The target is a VOC family protein from Pseudomonas.

Target sequence: MMFTHLTVGTNDLVKAHAFYNLVLPTLGYVCLASMENSAVWGGADSRFVVLKPTDGNVATVGNGVTIGFTAPTRAAVDEFHKVALQAGGVDAGAPGPRNYGPHVYSAYVRDLDGHKIVATCLNLE

Starting minibinder: SYSESEKADIMVKQLEEMVKEGIPKELILLFAKIIMKRLKGLPPEEAKEKRERVEKVVKEVLQ

Predicted structure:
């Protein structure tokens, strides 16, 4: 495990919370905490946090940042992409093999705040 | 660490809250489908109460 957590900012926590509650369960992650200014998803170890920025300024997208989630299967990558688009996300790369590693299968979307996210399966299936 | 039954219970609670928060019904129904798929992987006695709660939400949204 490399990261304890990753955090992104949102300008509408209610909508971001709903988006990730639809999307992250396709990969096996659930909302573990929901508070006035933040929500947390996870599995066994790592956490993904969405929050209203603590300085009160608008949330922005990090240019060149992509947040990657482990997917257990290629079917989960397909479902992640489908559900994210239905939930109002924007396509940023259809499900398919990628050339930067053996067995890499990924799908990319932008969330409702514009953050680029990817689900990646590293298994043959 | 959360069991698969505990994760399912968290998701059902979130589904019920989405109705109260005015989330579009199409998204509520999509989330209900995701939950029902997960419930098929649980022992029947662990899934029964959760399935009934999801079905109630779906009926209310579709009425």
């Amino acid at each position: 495990m490399m990261f304890t957590h990753l955090t992104v900012g949102t300008n509408d926590l209610v909508k971001a919370h709903a988006f990730y509650n639809l999307v992250l369960p396709t990969l096996g992650y659930v909302c573990l905490a929901s508070m006035e200014n933040s929500a947390v998803w996870g599995g066994a170890d790592s956490r993904f946090v969405v929050l209203k920025p603590t300085d009160g300024n608008v949330a922005t997208v990090g240019n060149g940042v992509t947040i990657g989630f482990t997917a257990p299967t290629r079917a989960a990558v397909d479902e992640f992409h489908k559900v994210a688009l239905q939930a109002g996300g924007v396509d940023a790369g259809a499900p398919g093999p990628r050339n930067y590693g053996p067995h890499v299968y990924s799908a990319y979307v932008r969330d409702l705040d514009g953050h680029k996210i990817v689900a990646t399966c590293l298994n043959l299936e | 660490s959360y069991s698969e039954s505990e994760k399912a219970d968290i998701m059902v609670k979130q589904l019920e809250e989405m109705v109260k928060e005015g989330i579009p019904k199409e998204l509520i129904l999509l989330f209900a489908k995701i939950i029902m798929k997960r419930l098929k992987g649980l022992p029947p006695e662990e899934a029964k109460e959760k399935r009934e709660r999801v079905e109630k939400v779906v009926k209310e949204v579709l009425q």

All structures and binding outcomes here are predictions from computer modelling, not measurements.

## Variant 1: M11R+I23F

What happens with arginine in the binder's first helix and phenylalanine in the loop after it?

Prediction: The modelled interaction gets much weaker, so the starting design remains the reference, the best design so far. Binder Met11 rested against target Pro25 and Val30, and binder Ile23 against target Ala18, but the variant has no reliable docked position. A charge may suit the nonpolar Pro25 and Val30 poorly, though either substitution could contribute.

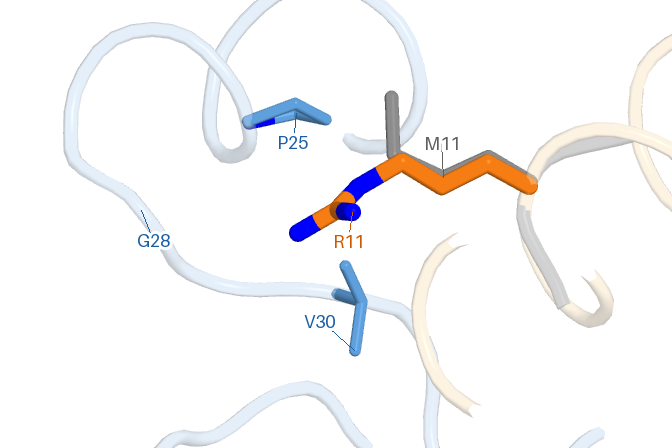
M11R laid onto the reference pose near target Pro25, Gly28 and Val30, with the old side chain gray, the new one orange and target residues blue. Here and below, any dashes link polar atoms that lie close in one sampled model; the text counts only contacts that most of the models share.

## Variant 2: I23F

How does the loop substitution fare alone?

Prediction: It is predicted to bind worse and is dropped. Phe23 still meets target Ala18, but binder Gln14 trades its hydrogen bonds to target His17 and Asn21 for one to the Cys31 backbone. The larger ring may shift the binder. The milder loss suggests that M11R added to the damage in variant 1.

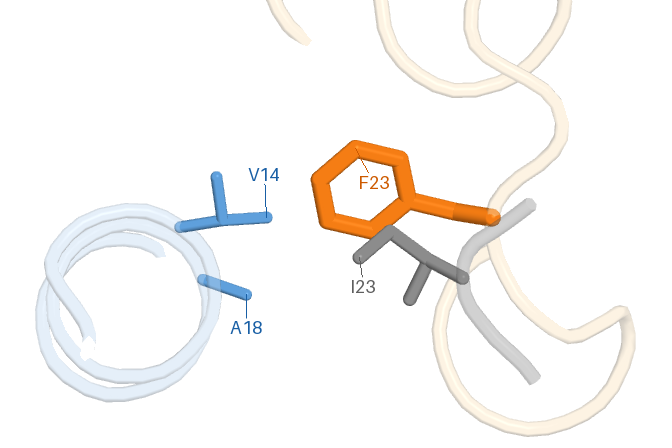
I23F beside target Val14 and Ala18.

## Variant 3: Q14E

What if the amide at binder position 14 becomes a carboxylate?

Prediction: The variant strongly outperforms in silico and becomes the reference. Glu14 keeps glutamine's hydrogen bonds to target His17 and Asn21, and now also nestles against Asn21 and Cys31. It has the same reach, and its charged tip is probably a better hydrogen-bond acceptor here.

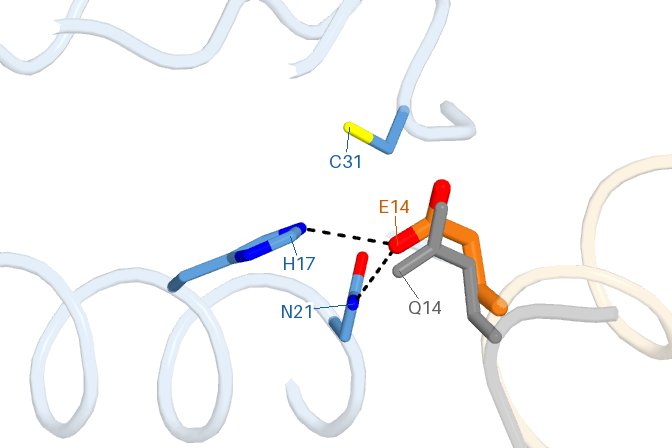
Q14E with target His17, Asn21 and Cys31.

## Variant 4: L27G

What does removing a side chain from the second helix do?

Prediction: The complex is predicted to be greatly destabilized, and Leu27 stays. Leucine lay against target Leu22, which glycine only grazes. Binder Lys7 picks up target Gly43, but Glu14 loses its close fit to target Asn21 and Ile23 leaves target Ala18. A gap over Leu22, or a floppier helix, could explain this.

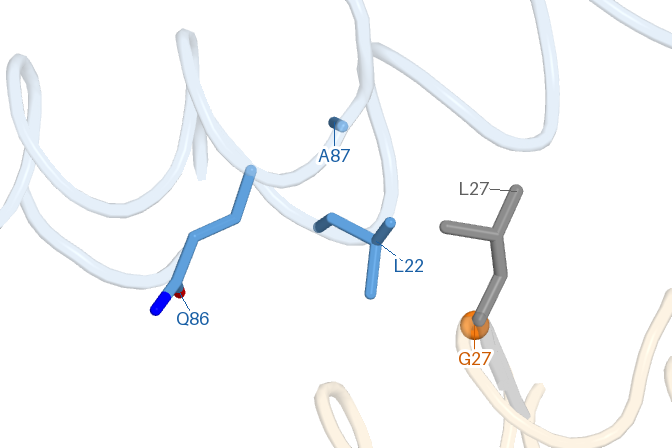
L27G near target Leu22, Gln86 and Ala87.

## Variant 5: I10L+E21N

How do two substitutions in the first helix fare together?

Prediction: The modelled interaction gets stronger, and both are carried forward. Binder Leu10 contacts target Val30 as isoleucine did. Binder Asn21 brushes target Val14, where glutamate had no lasting contact. Leucine generally suits helices better than isoleucine, but these small contact changes do not show which substitution helps.

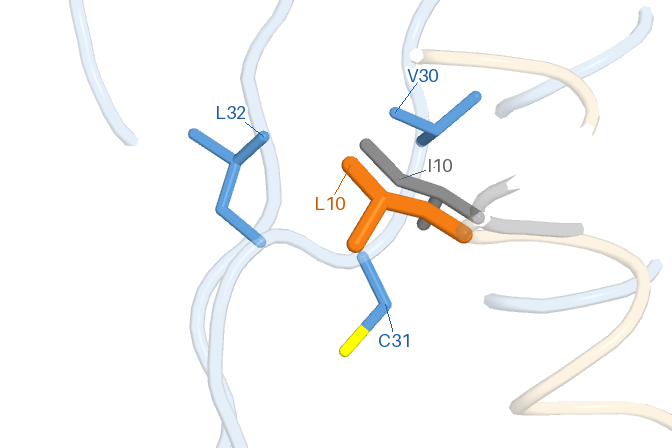
I10L beside target Val30, Cys31 and Leu32.

## Variant 6: F31Y

What comes of adding a hydroxyl to binder Phe31?

Prediction: F31Y is predicted to be very harmful and is not kept. Tyrosine lies against target Asn21 and Leu22 just as phenylalanine did, so the contacts alone do not explain the loss. One possibility is that the hydroxyl is buried without a hydrogen-bond partner.

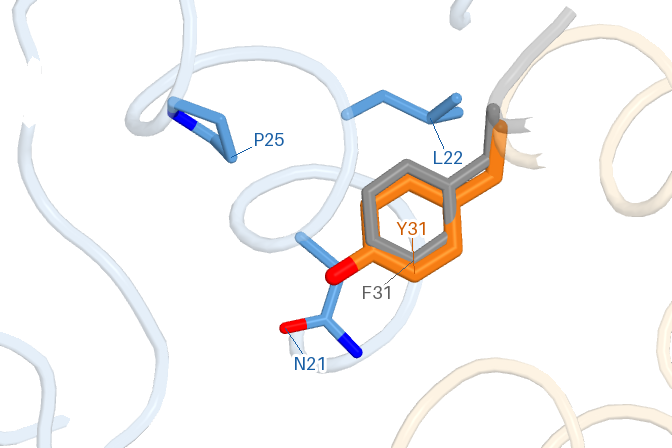
F31Y with target Asn21, Leu22 and Pro25.

## Variant 7: F31H

And a smaller, polar ring at the same position?

Prediction: It is predicted to bind much worse, so Phe31 remains. Where phenylalanine met target Asn21 and Leu22, the histidine variant cannot be placed with confidence. Together with tyrosine, this suggests that polar rings fit poorly beside Leu22.

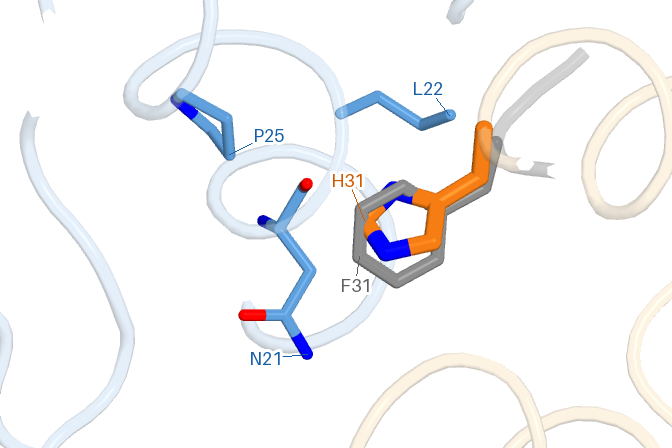
F31H with target Asn21, Leu22 and Pro25.

## Variant 8: L10M+N21Q+F31G

What if that ring goes entirely, while binder positions 10 and 21 get longer side chains?

Prediction: This combination outperforms in silico and is the new reference. Met10 reaches target Leu32 as well as Val30, while Gln21 still only brushes target Val14. Gly31 hardly touches target Leu22, but binder Met18 now settles against Ala18 and Leu22, perhaps using space the ring vacated. No single substitution can take the credit, but the ring is evidently dispensable in this setting.

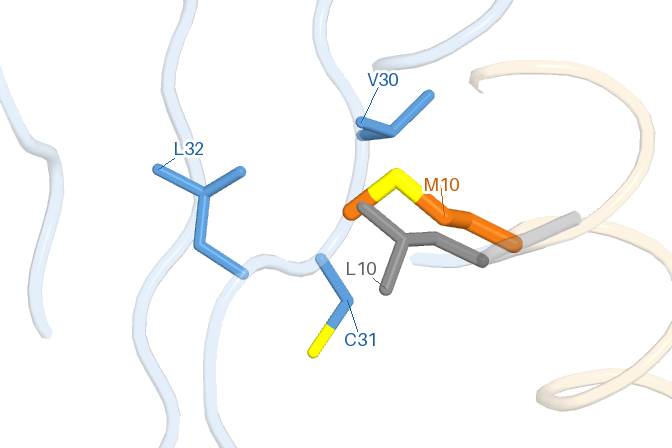
L10M beside target Val30, Cys31 and Leu32.

## Variant 9: Q21E+L27F+L30M

What follows from glutamate in the first helix and two different hydrophobic residues in the second?

Prediction: The modelled interaction gets far weaker, and none is kept. Binder Phe27 and Met30 retain the leucines' contacts, target Leu22 for both and Gln86 for position 30, and each adds Ala87. Binder Glu21 grazes target His17 in place of Val14. Meanwhile binder Met18 loses Leu22, so crowding around that residue may outweigh the added contacts.

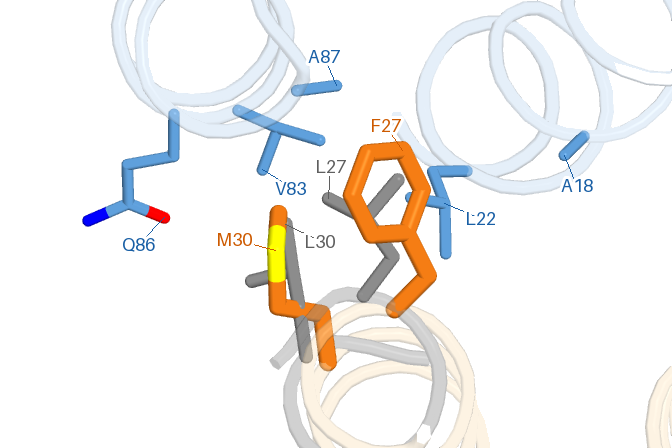
L30M and L27F with target Ala18, Leu22, Val83, Gln86 and Ala87.

## Variant 10: Y2A+L30F

What if the binder loses a ring near its N-terminus and gains one in the second helix?

Prediction: The pair underperforms badly in silico and is discarded. Binder Tyr2 covered target Leu32, and Leu30 sat against target Leu22 and Gln86. No dependable binding arrangement emerges for the variant. Lost cover over Leu32, excess bulk near Leu22, or both could be responsible.

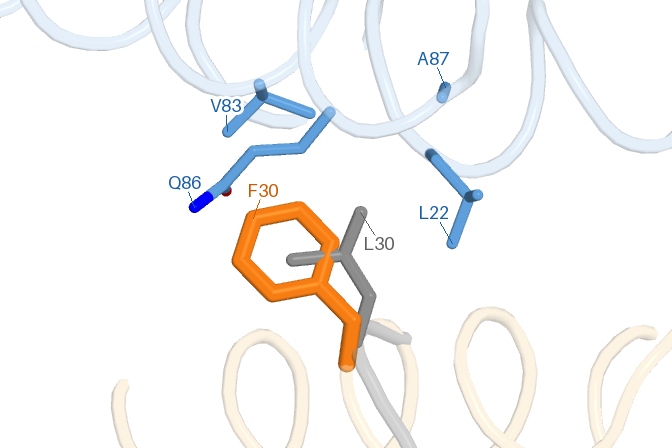
L30F near target Leu22, Val83, Gln86 and Ala87.

## Variant 11: K7L+M11K+Q21M

How does the first helix respond when lysine moves from position 7 to 11 and methionine enters at 21?

Prediction: These substitutions are predicted to destabilize the complex severely, so the reference stands. Binder Lys7 leaned on target Val30 and hydrogen-bonded to the Gly28 backbone, Met11 covered Pro25 and Val30, and Gln21 skimmed Val14. The variant finds no convincing pose. Leucine's side chain cannot make that hydrogen bond, and position 11 again carries a charge, though neither effect is isolated.

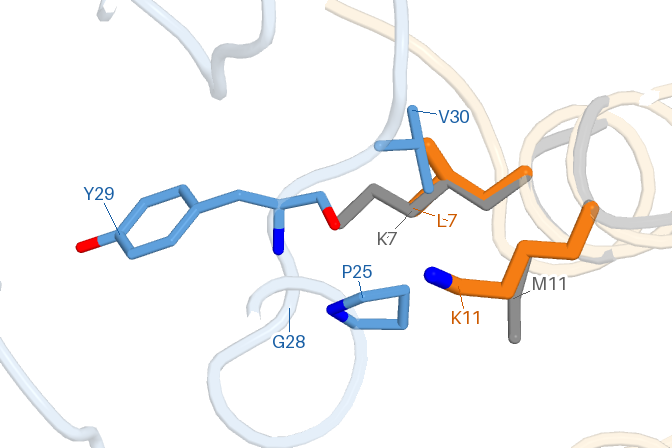
M11K and K7L laid onto the reference pose near target Pro25, Gly28, Tyr29 and Val30.

## Variant 12: Y2R+L27K+R38G

What about adding positive charges at binder positions 2 and 27 while removing the one at 38?

Prediction: The variant is predicted to bind far worse and is set aside. Lys27 keeps target Leu22, adds Ala87 and hydrogen-bonds to the Ala87 backbone. However, Arg2 loses tyrosine's contact with target Leu32, and Gly38 loses arginine's hydrogen bond to the target Pro25 backbone. Those losses plausibly outweigh the new bond.

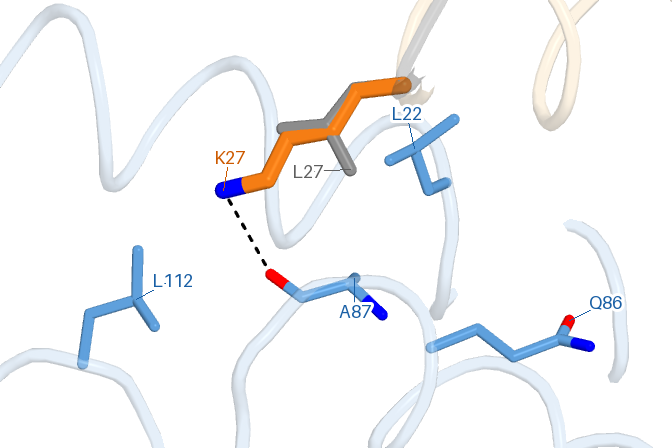
L27K with target Leu22, Gln86, Ala87 and Leu112.

## Variant 13: E14D+L27H+L30I

What does a shorter acid do alongside histidine and isoleucine in the second helix?

Prediction: The set is predicted to be very harmful and goes no further. Binder Asp14 still touches target Asn21 but loses Cys31 and the hydrogen bonds to His17 and Asn21, probably for lack of reach. His27 keeps target Leu22, adds Ala87 and bonds to the Gln86 backbone, while Ile30 holds only Gln86. Binder Lys7 also loses its bond to target Gly28, and Met10 leaves Val30 and Leu32, so the disruption is widespread.

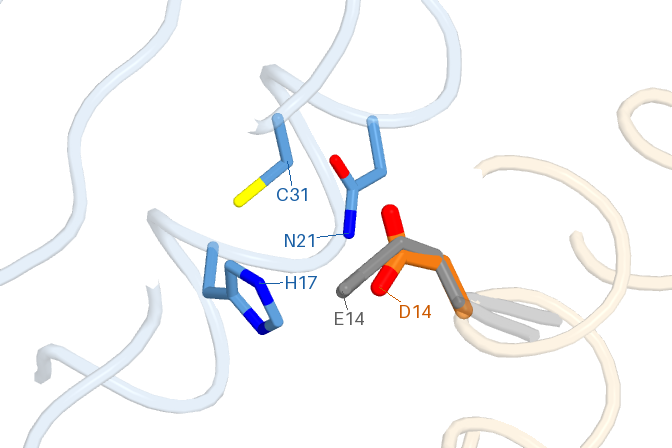
E14D with target His17, Asn21 and Cys31.

## Variant 14: Q21N+E26F+L27A

What if binder positions 21 and 27 shrink while 26 gains a ring?

Prediction: The modelled interaction weakens sharply, leaving the reference unchanged. Binder Asn21 loses glutamine's faint contact with target Val14. Phe26 only skims target Gln86, where glutamate had no stable contact. Ala27 hardly reaches target Leu22, echoing glycine and suggesting that this position needs more than a methyl group.

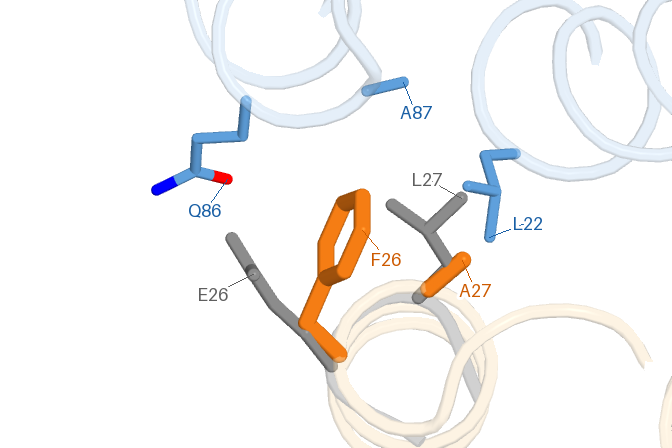
L27A and E26F near target Leu22, Gln86 and Ala87.

## Variant 15: E16I+E17I+L27N

How do two isoleucines in the first helix combine with asparagine in the second?

Prediction: Together they are predicted to stabilize the complex, and all three enter the reference. Neither glutamate had a steady target contact; binder Ile16 has none either, and Ile17 just brushes target His17. Asn27, close to leucine in size, stays against target Leu22, so a hydrophobic residue is apparently not required there. Binder Met18 adds target Asn21, and Gln21 settles onto target Val14. The first helix may sit more snugly, but the individual contributions are unresolved.

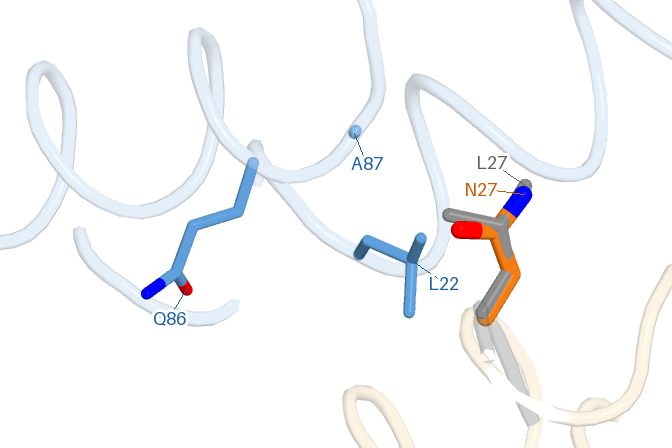
L27N near target Leu22, Gln86 and Ala87.

## Variant 16: E14D+I23F

What happens when aspartate at binder position 14 is paired with phenylalanine in the loop?

Prediction: The variant underperforms heavily in silico and is dropped. Glu14 engaged target His17, Asn21 and Cys31, and Ile23 met target Ala18, but the model now gives no trustworthy pose. Both substitutions previously accompanied lost hydrogen bonds at position 14, so their effects may compound.

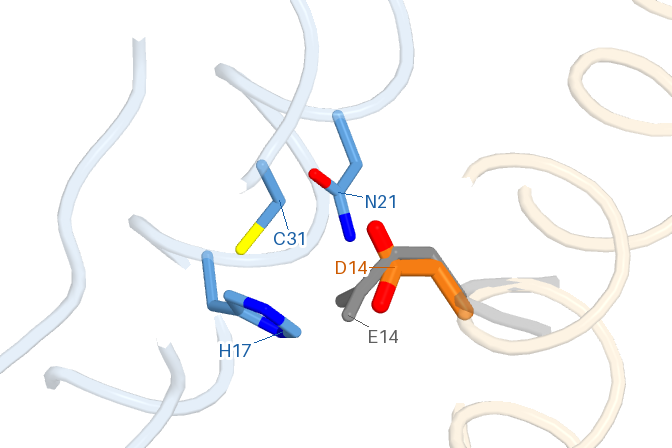
E14D with target His17, Asn21 and Cys31.

## Variant 17: M18R+I34G+R38P

What do arginine in the first helix and glycine and proline in the second do?

Prediction: They are predicted to be severely harmful, and the reference is retained. Binder Met18 covered target Ala18, Asn21 and Leu22, Ile34 met Leu22 and Val83, and Arg38 bonded to the Pro25 backbone. The variant's placement is uncertain. A charge on a largely nonpolar patch, a missing side chain and a disrupted helix are all plausible causes.

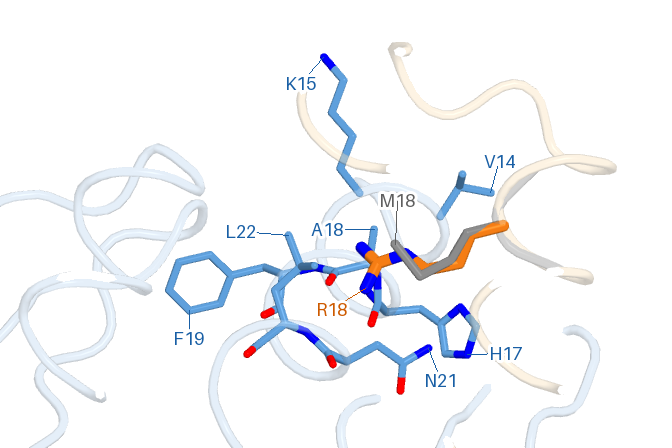
M18R laid onto the reference pose near target Val14, Lys15, His17, Ala18, Phe19, Asn21 and Leu22.

## What this target wants

The best design is variant 15, which carries I10M+Q14E+E16I+E17I+E21Q+L27N+F31G. It has a confidently modelled interface and is predicted to bind far better than the start.

Final sequence: SYSESEKADMMVKELIIMVKQGIPKENILLGAKIIMKRLKGLPPEEAKEKRERVEKVVKEVLQ

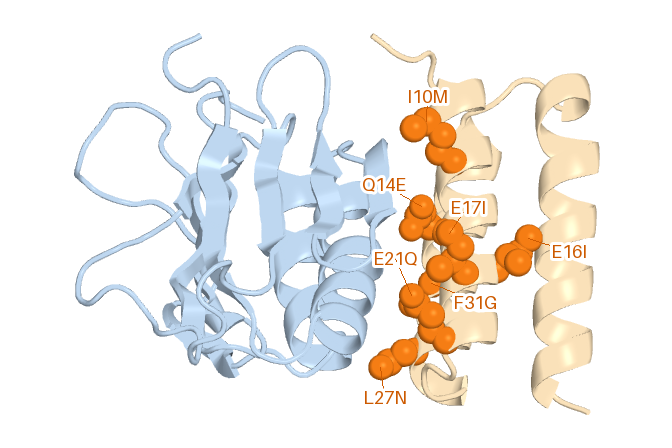
The final complex, with the target pale blue, the binder pale orange and side chains that differ from the start as orange spheres.

The predictions most clearly favor glutamate at binder position 14, long enough to hydrogen-bond to target His17 and Asn21. Q14E is the only gain traced to a single substitution.

Around it, they favor hydrophobic cover on two patches. Binder Tyr2, Met10 and Met11 cover target Pro25, Val30 and Leu32. Binder Met18, Ile23, Leu30 and Ile34 cover target Ala18, Leu22 and Val83. Position 27 does best with a medium-sized side chain, leucine or asparagine, against Leu22. Position 31 can be glycine when Met18 lies against Leu22.

The favored design also has long, positively charged side chains at the edges. Binder Lys7 and Arg38 hydrogen-bond to the backbone of target Gly28 and Pro25, respectively, and Lys37 forms a salt bridge with target Glu79, although that position was never varied.

The predictions argue against glycine at binder position 27, polar rings at 31 and phenylalanine at 23, each tested alone. Less certainly, since they came in combinations, they disfavor aspartate at 14, positive charges at 11 or 18, loss of Tyr2, and replacing Leu30. Variants that reached target Ala87 while giving up established contacts were all predicted to bind much worse.